User: The target is the ECF RNA polymerase sigma factor SigW from Bacteroidota.

Target sequence: MSRDKFHRIILPLKDKLFRLAWSIVRDSAEAEDIVQDMFVKLWSKIDEWDNIENLEAYCFRATKNLALDRMESLEIRKTENISPELESSTFTDRVTPFNKLEETERYTLLYNCIDQLPEKQKMVFQLREIEGMSYREIADTLQMSEEMVKVSLFRARGRLKKQLSGRRE

Starting minibinder: MKKIYIEDPDSIGFAMYLLRNPKTPAAHRALGRYIDALIAGTPFEVDLRDLTPEDAKVFAEGAEFFQKLLKKENADLAPLYDELEEEEQ

The two are predicted to dock like this:
């Protein structure tokens, strides 16, 4: 029963939860720690899993909250020590050395445009346009109305399109 | 074994999906061309035969999913354009 829910619901979420955490903290090591902490928290509630109405939405909310808490701590550390080393810890390190510089510039452009979005718009965009969640699932995860999800998404898409079009010229 | 053709590459979600999934240099070069096409507003094409079977599956499934998502989303958000258009200016 709990083993079945783990394999059907929780295990398939691992990569999605990592991507959500990463989109908030922008640090692979921190994102891995956040997802691990979320799994530990979830396991401590194993006897309560049947009482959670939407276990998937719960996991996303918990991961979001842990990442936001961790981000607050990271910003305190960054205020005390401003360092550019965090820019070098990207997943683009997995590309071949031959094309790494040029591909890093393309990847950096997309990530920077997304990073400039207001936090609500960025999270809605991540969950909708990248993870493919329904408007209702996003509304439950972020504790906002479905109408605000759509408005936030409209604004995020418009802002990104304008930023990218400006760079073509 | 087919080619993927996207006349209007406008899905940042697809680009981000590709960033996280394909592992070979050929797949990363194809992703780079998609990002360039997205920025330039020009059509994108990739021959899946130039990719490993695993990477070809990632491209094919991702292209189908994100194009359908974008098309549905454009329809869902269309009523907001007149109401919210001035905020983008």
């Amino acid at each position: 029963m709990s083993r079945d829910k783990f394999h059907r619901i929780i295990l398939p979420l691992k990569d999605k939860l990592f991507r959500l955490a990463w989109s908030i903290v922008r640090d692979s090591a921190e994102a891995e720690d956040i997802v691990q902490d979320m799994f530990v928290k979830l396991w401590s509630k194993i006897d309560e899993w049947d009482n959670i109405e939407n276990l998937e939405a719960y996991c996303f909310r918990a991961t979001k909250n842990l990442a936001l808490d961790r981000m607050e701590s990271l910003e305190i550390r960054k205020t005390e020590n401003i360092s550019p080393e965090l820019e070098s810890s990207t997943f683009t390190d997995r590309v071949t050395p031959f094309n790494k510089l040029e591909e890093t510039e393309r990847y950096t452009l997309l990530y920077n445009c997304i990073d400039q979005l207001p936090e609500k718009q960025k999270m809605v965009f991540q969950l909708r346009e990248i993870e493919g969640m329904s408007y209702r699932e996003i509304a439950d995860t972020l504790q906002m109305s479905e109408e605000m999800v759509k408005v936030s998404l409209f604004r995020a898409r418009g802002r990104l399109k304008k930023q990218l079009s400006g760079r073509r010229e | 074994m087919k080619k993927i053709y996207i006349e209007d590459p406008d899905s940042i979600g697809f680009a981000m999906y590709l960033l996280r999934n394909p592992k070979t240099p050929a797949a990363h070069r194809a992703l780079g061309r998609y990002i360039d096409a997205l920025i330039a507003g020009t059509p994108f094409e990739v021959d899946l035969r130039d990719l490993t079977p695993e990477d070809a599956k990632v491209f094919a499934e991702g292209a189908e999913f994100f194009q359908k998502l974008l098309k549905k989303e454009n329809a869902d958000l269309a009523p907001l354009y007149d109401e919210l258009e001035e905020e983008e200016q």

Advisor: Every structure and outcome here is computed, and none is confirmed by experiment.

User: How does the binder mutation E73K affect the bound state?

Advisor: It is predicted to destabilise it. E73, on helix 3, forms salt bridges with target R128 and R157. With lysine the binder cannot be placed reliably, plausibly because these arginines repel it.

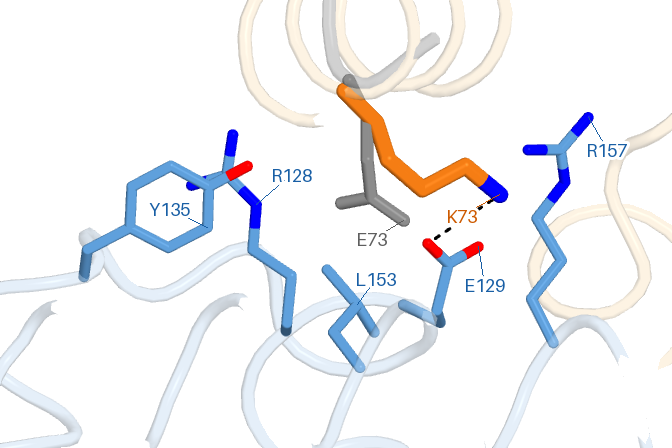
E73K by target R128, E129 and R157, with the old side chain gray, the new orange and target residues blue. These views use one predicted model apiece and draw its polar contacts as dashes; the text counts only contacts that most of the models share.

User: Does L19I leave binding intact?

Advisor: Yes, and predicted binding improves, making this design the incumbent. On helix 1, leucine lies against target F91, Y107 and Y111, while isoleucine keeps only Y107. The contacts do not explain the gain.

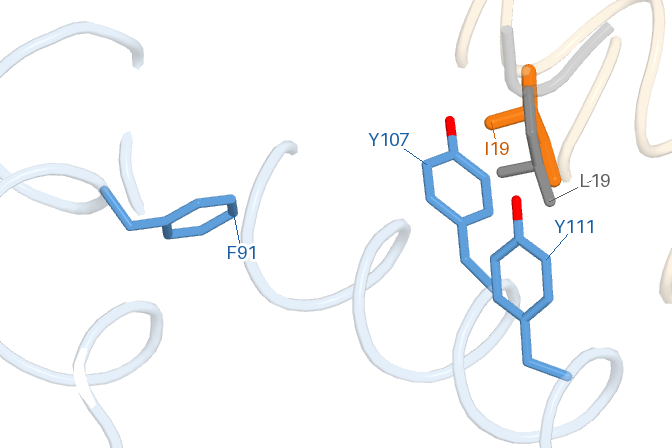
L19I with target F91, Y107 and Y111.

User: D36G would impair recognition of the target. True?

Advisor: True, as modelled. Helix 2 loses its salt bridge to target R106, and binder I39 stops resting against target R168. Glycine may also loosen the helix.

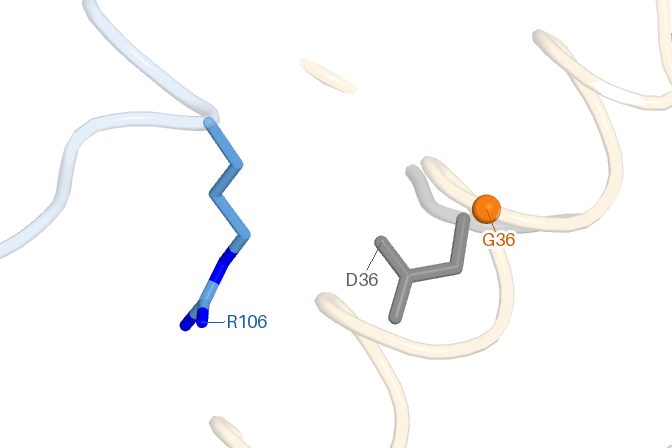
D36G with target R106.

User: What is the impact of R20D on the bound state?

Advisor: Its predicted stability is about the same, so R20 stays. This helix 1 arginine lies against target R19, a like charge. Aspartate removes that repulsion but only grazes target R19 and Y111, so the effects may cancel.

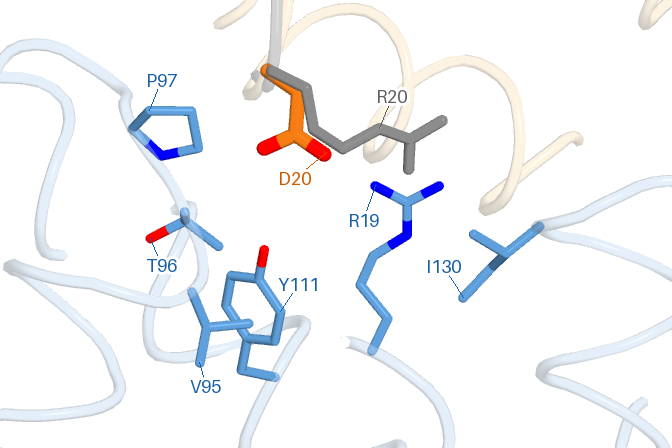
R20D with target R19 and Y111.

User: Is binding preserved with F66K?

Advisor: No, predicted binding is greatly impaired. F66, on helix 3, only brushes target E129 and I130. Lysine hydrogen-bonds to the E129 backbone, but binder N74 and D76 lose their hydrogen bonds to target R157 and Y135, which may outweigh the gain.

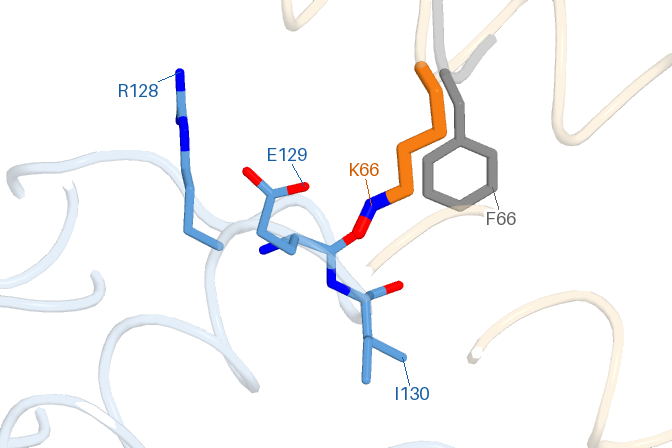
F66K with target E129 and I130.

User: A40Y would impair recognition. True?

Advisor: Not true; predicted recognition holds steady, and A40 stays. On helix 2, alanine hardly reaches target R168. Tyrosine lies against it, to no evident benefit.

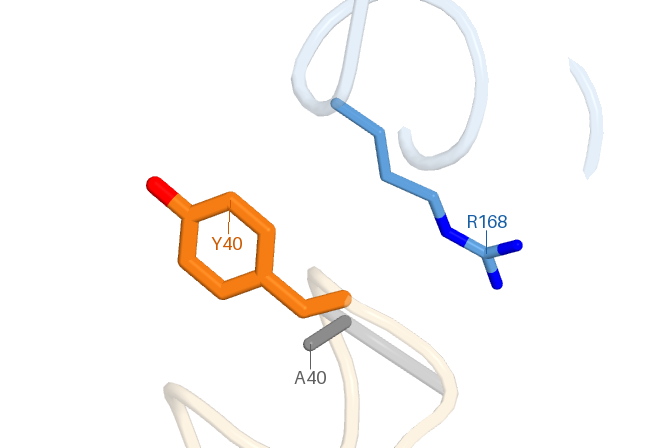
A40Y with target R168.

User: How would you characterise the effect of A15W?

Advisor: The modelled complex is strongly destabilised. A15, on helix 1, just reaches target L110. Tryptophan leaves no dependable binding arrangement, suggesting there is too little room for its rings.

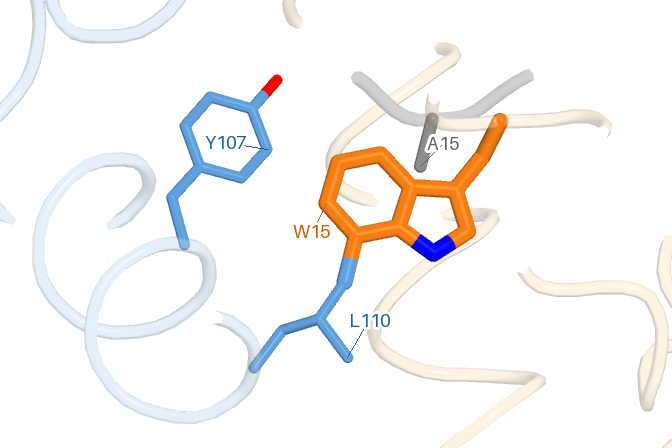
A15W with target Y107 and L110.

User: Does L80D leave binding intact?

Advisor: No, it is expected to impair binding severely. L80, on helix 3, rests against target K150, and with aspartate the binder's placement becomes uncertain. Lysine has a long hydrocarbon stem, so nonpolar contact may matter more here than an opposite charge.

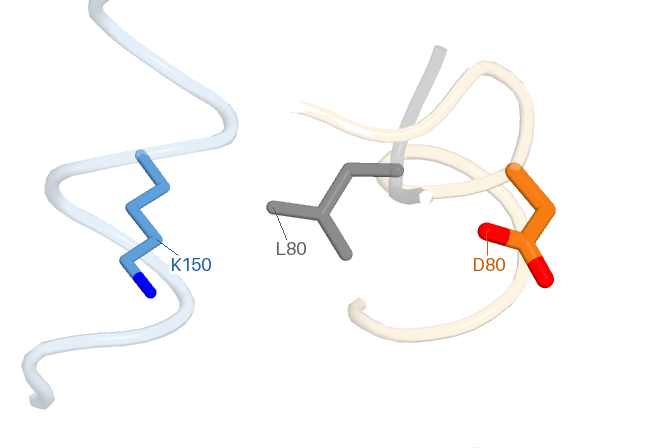
L80D, overlaid on the incumbent's pose, with target K150.

User: E88S would weaken recognition. Is that so?

Advisor: No, computed recognition stays level, and E88 is retained. Serine gives up a salt bridge to target R155, which probably counts for little at the very end of helix 3.

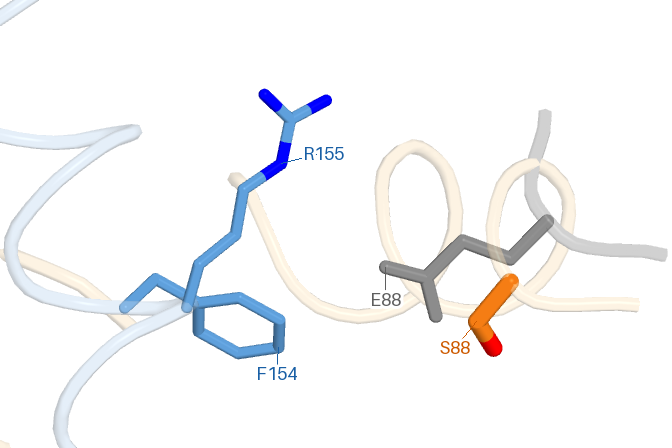
E88S with target F154 and R155.

User: What does N74Q do to the bound state?

Advisor: It destabilises the predicted complex. N74, on helix 3, hydrogen-bonds to target R157, whereas the longer glutamine finds no lasting partner. Binder D76 also loses target Y135, and binder L77 loses target L153, suggesting that the disturbance spreads along the helix.

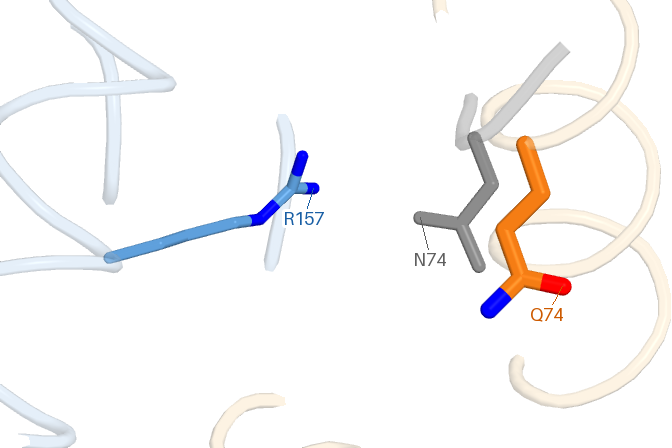
N74Q with target R157.

User: Do A40I, L69N and Y81F together leave binding intact?

Advisor: No, predicted binding is far poorer. In the incumbent, A40 grazes target R168, while L69 and Y81 on helix 3 lean on target R128 and F154 respectively. The new design has no trustworthy placement, and no single mutation can be blamed.

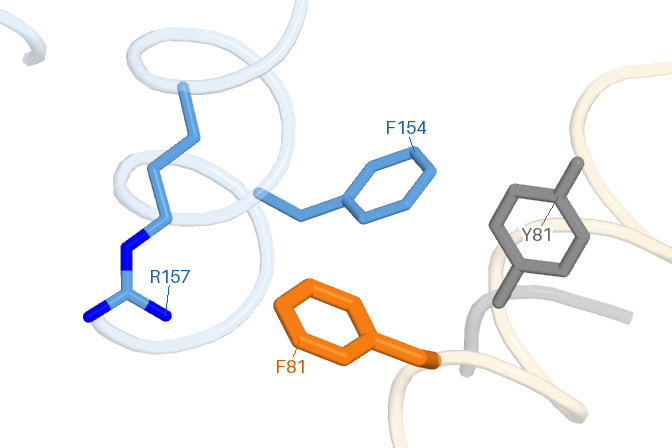
Y81F with target F154 and R157.

User: L70M would impair recognition. True?

Advisor: Not true; predicted recognition improves, and M70 joins I19 in the incumbent. On helix 3, leucine only skims target E129, whereas methionine settles against it, perhaps through its longer, more flexible reach. Binder E73 also gains packing against E129, and binder L80 against target F154.

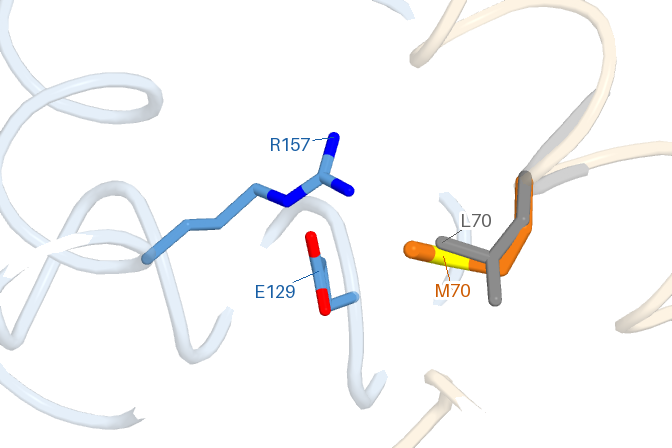
L70M with target E129 and R157.

User: How do R20K, I39L and L77A together affect the bound state?

Advisor: The modelled complex is greatly destabilised, and the binder shifts. K20 gains a salt bridge to target E131 and a hydrogen bond to the target I130 backbone. Position 39, on helix 2, trades packing against target L164 and R168 for a backbone hydrogen bond to R168. On helix 3, A77 loses leucine's hold on target K150, L153 and F154. That loss could be costly, but these mutations are not separated.

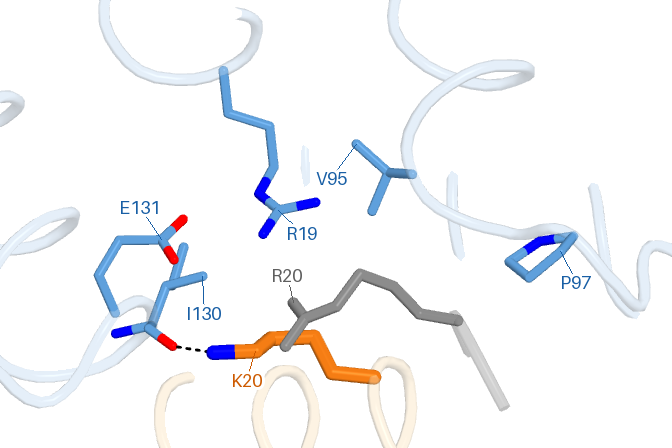
R20K with target R19, I130 and E131.

User: Does R29K leave binding intact?

Advisor: Yes, predicted binding is essentially untouched, and the incumbent stands. Neither side chain at this helix 2 position keeps in contact with the target.

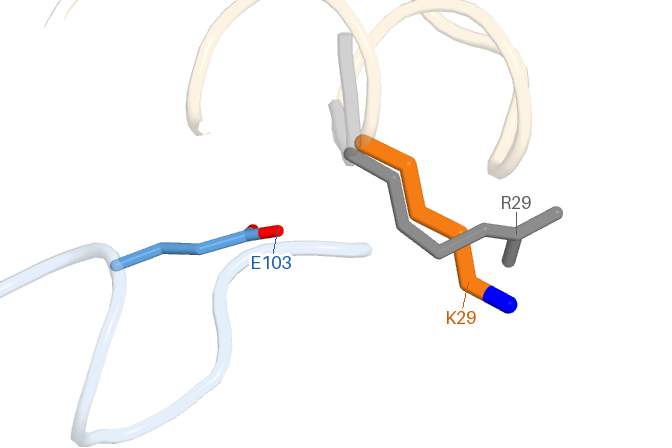
R29K with target E103.

User: Combining R29K, L31V and E73I would impair recognition. True?

Advisor: Not true; recognition is predicted to improve, and all three enter the incumbent. On helix 2, K29 just brushes target E103, and V31 keeps leucine's contact with target Y107. I73 gives up the salt bridges to target R128 and R157 and lies against target R128, E129 and L153. Removing a negative charge beside E129 while adding nonpolar surface may help. R29K alone changes little, but the contributions of L31V and E73I cannot be told apart.

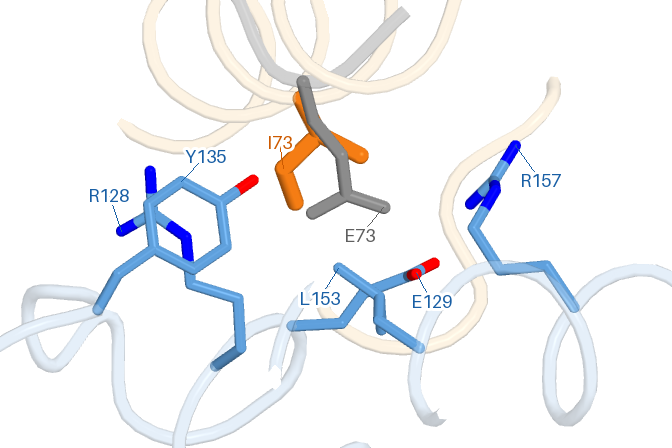
E73I with target R128, E129, L153 and R157.

User: How would you characterise the impact of D76F?

Advisor: The bound state is predicted to be much less stable. D76, on helix 3, nestles against target Y135 and hydrogen-bonds to it. Phenylalanine is bulkier and cannot make that bond, which may be why no reliable arrangement emerges.

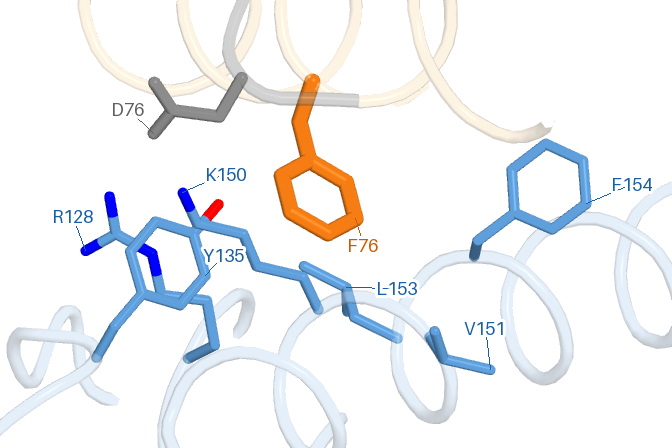
D76F, overlaid on the incumbent's pose, with target R128, Y135 and K150.

User: Is binding preserved with A40G?

Advisor: Yes, computed binding hardly changes, and A40 stays. Like alanine, glycine only grazes target R168. Binder I19 and I39 gain contact with target Y111 and L164 respectively, without a clear benefit.

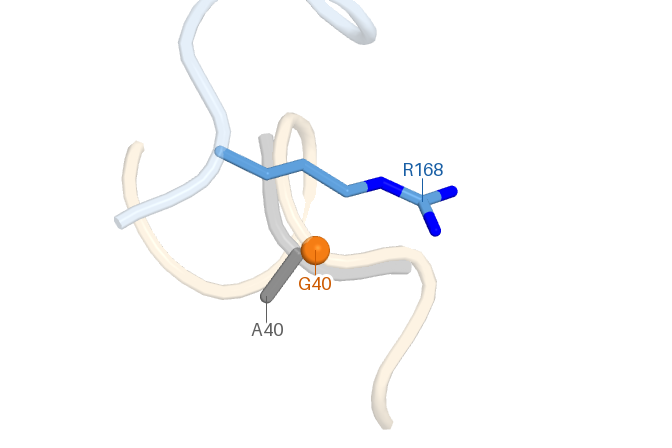
A40G with target R168.

User: Which design is best overall?

Advisor: The incumbent carrying L19I, R29K, L31V, L70M and E73I. Its interface is modelled with confidence, and it is predicted to bind far better than the start.

Its sequence: MKKIYIEDPDSIGFAMYLIRNPKTPAAHKAVGRYIDALIAGTPFEVDLRDLTPEDAKVFAEGAEFFQKLMKKINADLAPLYDELEEEEQ

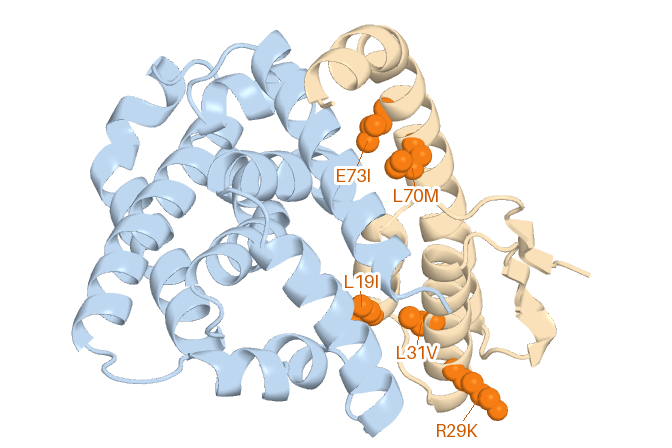
The final complex, with the target pale blue, the binder pale orange and side chains that differ from the start as orange spheres.

User: What does this target want from a binder?

Advisor: The predictions favour a broad nonpolar face. Binder I12 and M16 cover target L110, Y111, I114, F125, I130, L160 and L164, while binder I19, V31 and I35 gather around target Y107. On helix 3, L77, L80, Y81 and L84 surround target F154. Methionine is favoured over leucine at binder position 70, and isoleucine suits 73, at least alongside K29 and V31.

They also favour short polar side chains at particular spots: binder D36 for target R106, and binder D76 for target Y135. Asparagine fares better than glutamine at 74, although its hydrogen bond is not seen in the final complex. Binder positions 20, 29, 40 and 88 tolerate the single mutations tried.

The predictions argue against great bulk at binder position 15, glycine at 36, lysine at 66 or 73, phenylalanine at 76 and aspartate at 80.